Client: A phenylalanine near the target's C-terminus stands out, with binder side chains gathered around its ring. The target is a protein-tyrosine-phosphatase from Comamonadaceae.

Target sequence: MNFLRPPPATKFLMVCRANICRSPMAQAVAQHLVEQAGLARDIVVDSAGTHVGSAKAKPDARAQTLLSQRGYALGKNRSRQVIAKDFDHYDLVLALDQANLNDLRQLCPAEHTHKLRLLLEYAEGVDLRDVPDPYYGNLQGFEHVLELCEAGARGLVASYQAFKR

Starting minibinder: MSLQEQIVELKRQIREQKAAMAAEEAKKLRTLGAADAEIANARGRKSHHQLVVNDFLTSMKFKRTLHQMENTLLNLELELAEVERKAA

How do they fit together?

Consultant: That residue is target F163. The binder's second helix supplies most of the interface, running from target E121 and Y122, past F163, to the target's N-terminal loop. Its first helix touches target H114. Every structure and effect on binding we discuss is a computed prediction, not a measurement.

Client: What happens with binder change D55->L?

Consultant: It is predicted to bind worse. On the second helix, D55 forms a salt bridge with target R117. Leucine instead meets target F163, and the binder sits differently. The charge pair probably helps position the helix, so D55 stays.

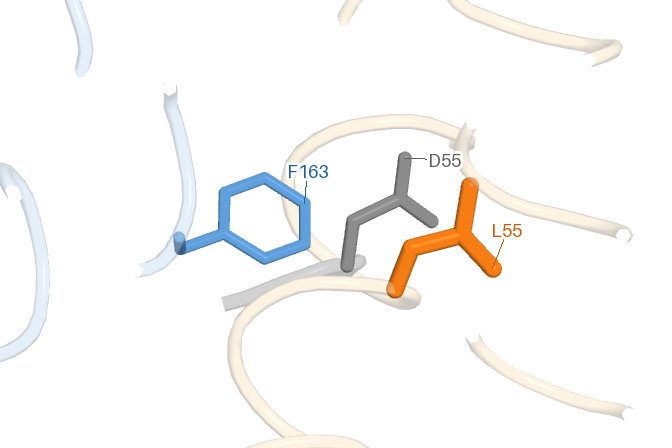
D55->L beside target F163, with the old binder overlaid on the new pose, the old side chain gray, the new orange and the target blue. These views use one predicted model apiece and draw its polar contacts as dashes; the text follows the consensus of the predictions, so the two can differ.

Client: How about E25->N with D36->E?

Consultant: This candidate comes out ahead in the prediction and becomes the best design so far. Both positions are on the first helix. N25 keeps glutamate's hydrogen bond and packing with target H114. D36 has no stable partner, whereas the longer E36 forms a salt bridge with target R105. That reach may help, but neither change is tested alone.

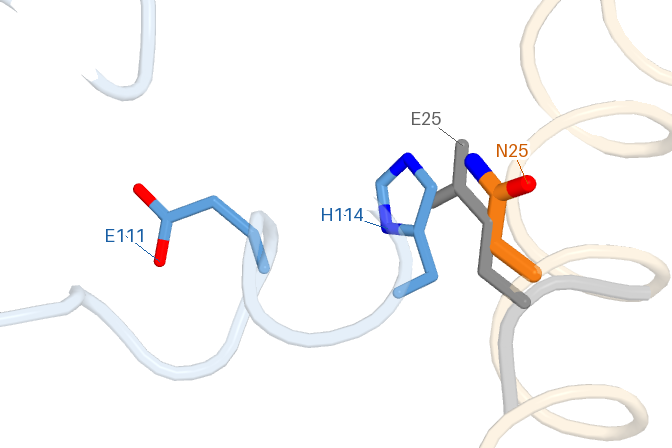
E25->N with target E111 and H114.

Client: And V52->W with E70->R?

Consultant: The pair underperforms badly in silico. No reliable placement emerges, so the new contacts are unknown. On the second helix, V52 rests against target R117, E121 and Y122, while E70 has no lasting contact. Tryptophan may be too bulky for valine's space, though the charge reversal could also matter.

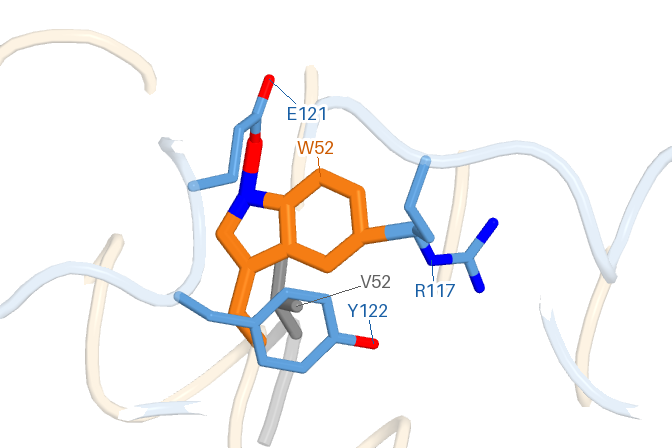
V52->W with target R117, E121 and Y122.

Client: What do N25->Y and F56->I do together?

Consultant: That candidate is predicted to bind far worse. Beforehand, N25 hydrogen-bonds to target H114, and binder F56, on the second helix, sits among target F12, L92, Y122, S159 and Y160. Afterward, the binder cannot be placed with confidence. Crowding at the first site or poorer filling of the second could be responsible.

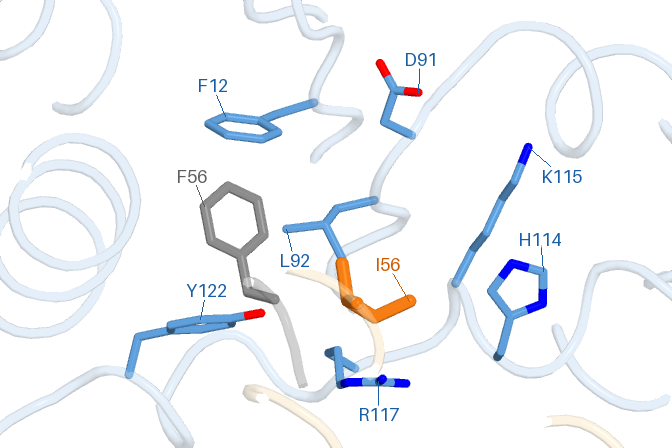
F56->I with target residues including F12, L92 and Y122.

Client: What about I39->W with H67->W?

Consultant: They come out about level with the best design so far in the prediction, and neither is kept. On the first helix, I39 only grazes target R129, while W39 lies against target L118, L120, E121 and R129. On the second, W67 covers target P6, P7 and P8 but gives up histidine's hydrogen bond to the target R5 backbone. Binder N71 also loses its hold on that loop. The gains and losses may cancel.

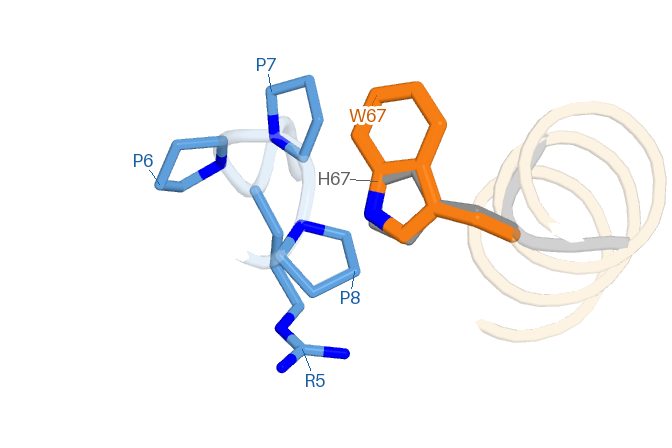
H67->W with target R5, P6, P7 and P8.

Client: How does L74->R fare?

Consultant: It outperforms the best design so far in silico and is carried forward. Late in the second helix, leucine touches target F3 and R5. Arginine puts a positive charge near that same R5, which should repel, so the local contacts don't explain the gain. Elsewhere, binder L29 moves from target T113 to E111, binder L32 replaces N25 against target H114, and binder R43 approaches the like-charged target R129. This rearrangement may contribute.

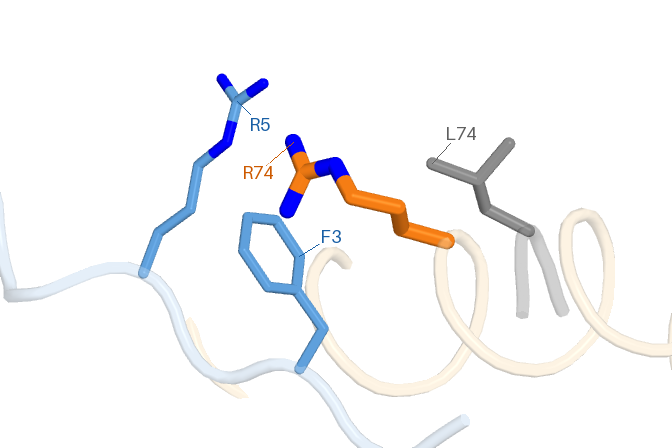
L74->R with target F3 and R5, the old binder overlaid on the new pose.

Client: What does F56->I do by itself?

Consultant: It falls far behind in the prediction. The phenylalanine ring fills a largely hydrophobic pocket, whereas isoleucine only brushes target L92, Y122, L156 and S159. Binder M60 picks up target Y160, without making up the loss. Being hydrophobic is apparently not enough here: the pocket seems to need the ring's size and flat shape.

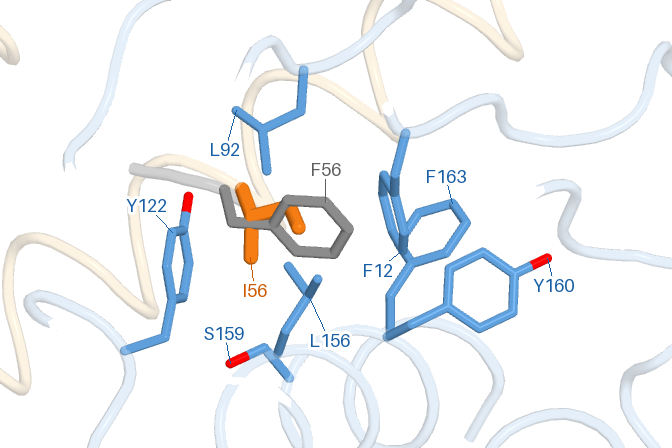
F56->I with target residues including F12, L92, Y122 and Y160.

Client: And R64->V with R74->F?

Consultant: Predicted binding is much worse. On the second helix, V64 still touches target F163, as arginine does, and F74 trades the nearby charge of target R5 for packing against target F3. The first helix regains its earlier contacts with target T113 and H114, and binder R45 forms a salt bridge with target D127. None of this clearly explains the drop, and neither change can be singled out.

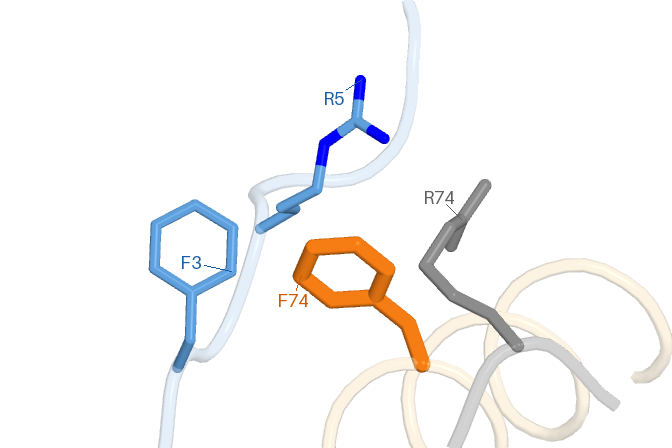
R74->F with target F3 and R5.

Client: What comes of S59->Y?

Consultant: This candidate is predicted to bind better and becomes the best design so far. Midway along the second helix, serine hardly reaches target H114. Tyrosine lies against target D91, H114 and K115 and hydrogen-bonds to that aspartate, while binder M60 gains contact with target Y160. A large ring with a polar tip seems well suited to spanning the gap to this polar patch.

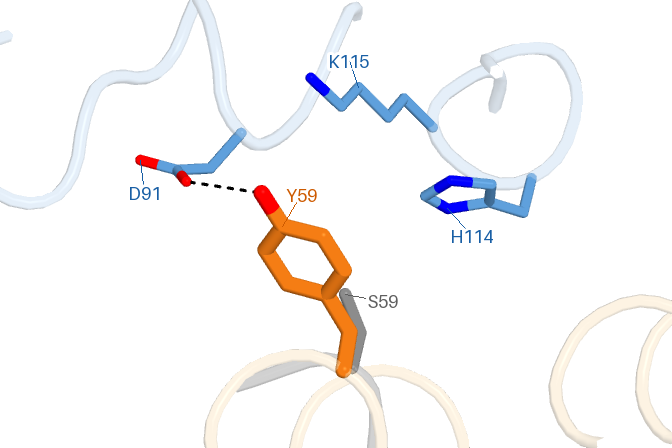
S59->Y with target D91, H114 and K115.

Client: How about H48->F?

Consultant: It underperforms in silico. Early in the second helix, histidine both touches target E121 and hydrogen-bonds to it. Phenylalanine keeps the contact but cannot make the bond, a likely reason for the loss. Other contacts shift too, leaving binder E36 near the like charge of target E121.

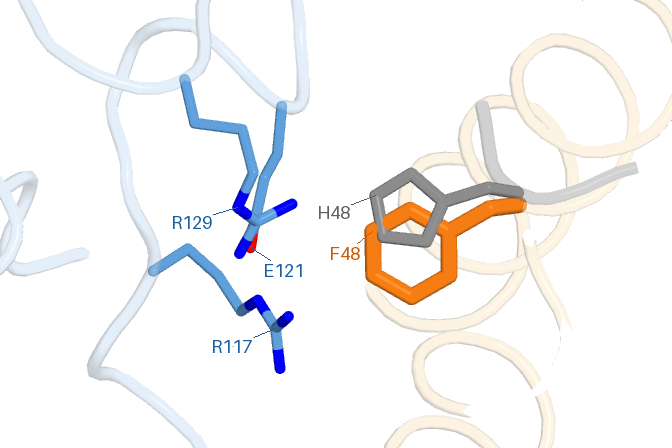
H48->F with target R117, E121 and R129.

Client: What does K61->Q do?

Consultant: Predicted binding is essentially unchanged, so K61 stays. This second-helix lysine leans on target F163, while glutamine only skims it. That particular contact seems to contribute little.

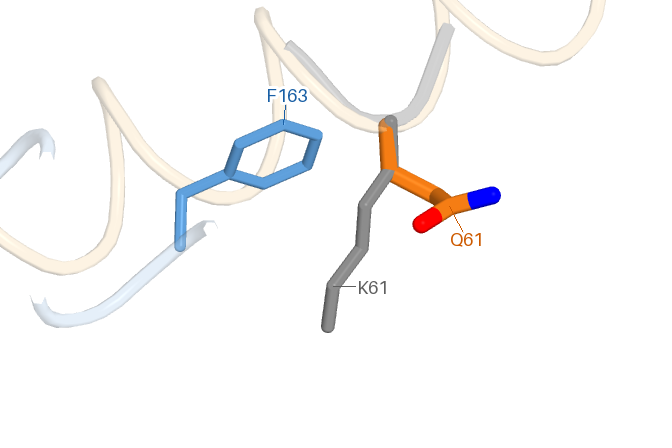
K61->Q with target F163.

Client: And N54->Q?

Consultant: It performs about the same in silico and is not kept. Although position 54 is on the second helix, neither amide makes a lasting target contact, which fits the lack of effect.

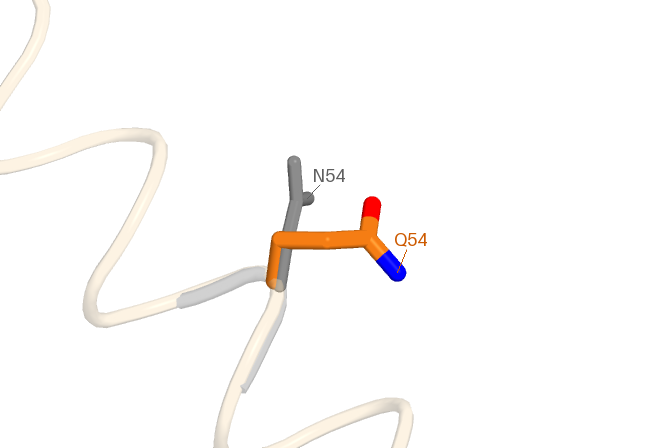
N54->Q, with no target residue close enough to show.

Client: What happens with L57->E?

Consultant: The candidate comes out far behind in the prediction. From the second helix, leucine covers target A162 and F163, and glutamate retains only the latter. Placing a carboxylate against this nonpolar surface probably strips away water without offering a compensating partner. Binder L32 and R43 also lose their target contacts.

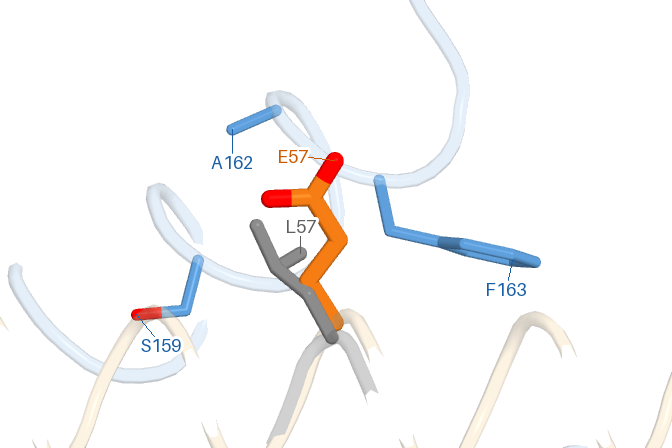
L57->E with target S159, A162 and F163.

Client: How does Q17->H fare?

Consultant: It is predicted to bind worse. Neither residue at this first-helix position has a stable target contact. Elsewhere, binder N25 replaces L32 against target H114, and binder R43 leaves target R129. The effect may be indirect, but the contacts don't establish a cause.

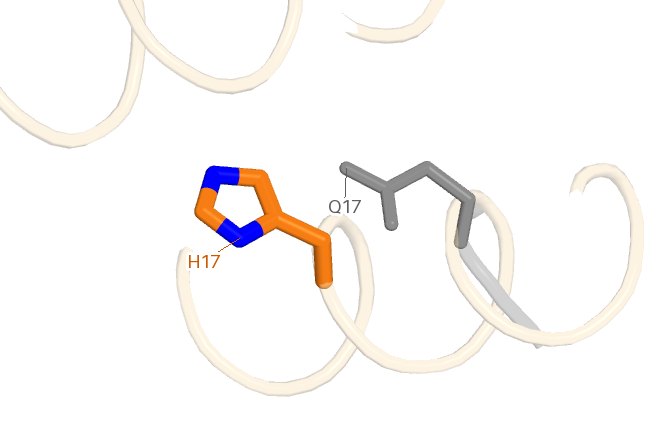
Q17->H, with the old binder overlaid on the new pose and no target residue close enough to show.

Client: What comes of R64->Q?

Consultant: It roughly ties with the best design so far in the prediction, so R64 remains. Arginine rests on target F163, and glutamine scarcely reaches it. As at binder position 61, loosening this contact seems to cost little.

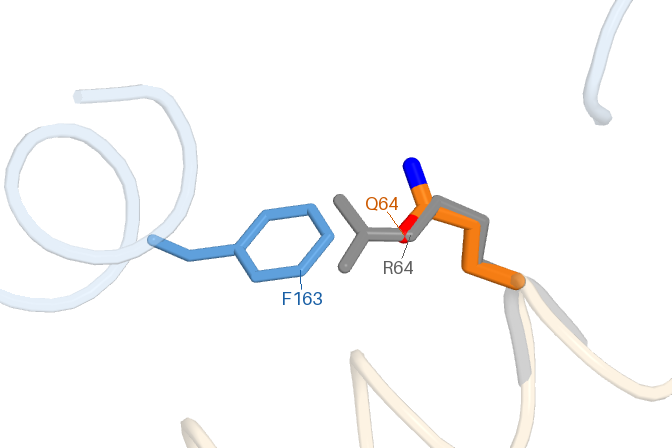
R64->Q with target F163.

Client: What about E38->H?

Consultant: It underperforms by a wide margin in silico. Neither side chain at this first-helix position steadily engages the target, yet the binder shifts. Glutamate might support the binder's own shape, though the interface contacts offer no explanation.

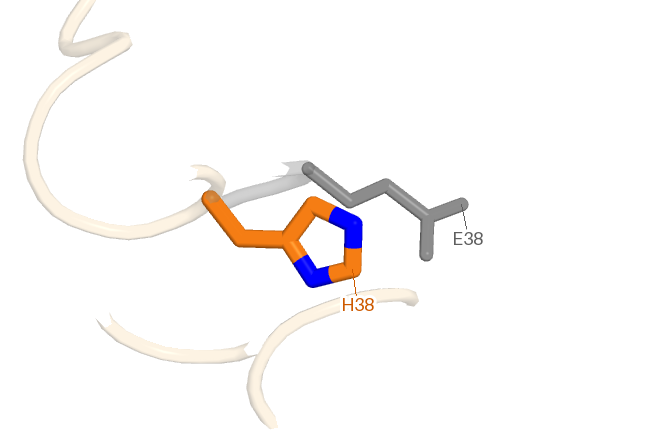
E38->H, with the old binder overlaid on the new pose and no target residue close enough to show.

Client: And Y59->D?

Consultant: That candidate is predicted to bind worse. Tyrosine's hydrogen bond and broad packing give way to glancing contacts with target D91 and H114, and binder M60 loses target T10 and Y160. Like serine, aspartate is probably too short to span the gap, and its negative charge is a poor match for target D91.

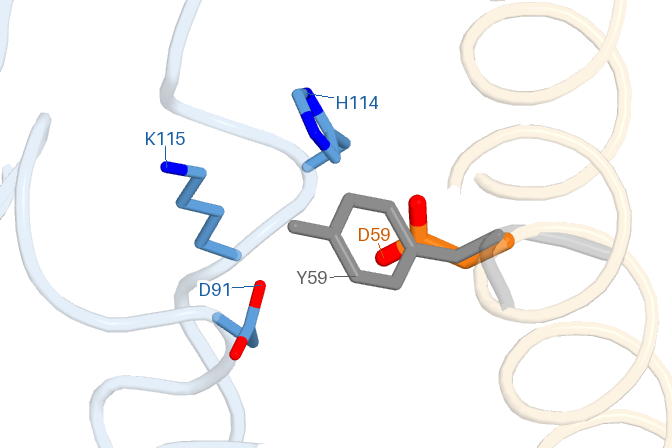
Y59->D with target D91, H114 and K115.

Client: Which design is best overall?

Consultant: The one carrying E25->N, D36->E, S59->Y and L74->R. It is predicted to bind far better than the start, and its interface is modelled with confidence. In this complex, binder E36 forms its salt bridge with target R117 rather than R105.

Final sequence: MSLQEQIVELKRQIREQKAAMAAENAKKLRTLGAAEAEIANARGRKSHHQLVVNDFLTYMKFKRTLHQMENTLRNLELELAEVERKAA

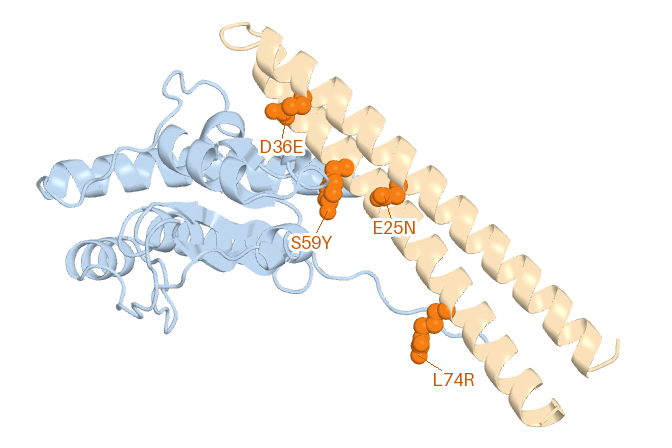
The final complex, with the target pale blue, the binder pale orange and the side chains that differ from the start as orange spheres.

Client: So what does this target want from a binder?

Consultant: The predictions favor a helix with a hydrophobic center and well-matched polar groups around it. At the center, they favor phenylalanine at binder position 56, in the pocket lined by target F12, L92, Y122 and Y160, and a nonpolar residue such as leucine at 57, against target A162 and F163. Alongside, they favor tyrosine at 59 to reach target D91, an acid at 55 for target R117, and a hydrogen-bond donor at 48 for target E121.

Arginine is preferred at binder position 74, for unclear reasons. A compact residue at 52, asparagine at 25 and glutamate at 36 look useful, but that evidence comes only from paired changes. Positions 54, 61 and 64 tolerate glutamine.

The predictions argue against shrinking the rings at 56 or 59, putting an acid at 57, or trading the polar partners at 48 and 55 for hydrophobic ones. They also call for care on the first helix, where histidine at 17 or 38 lowers predicted binding without any lasting contact with the target.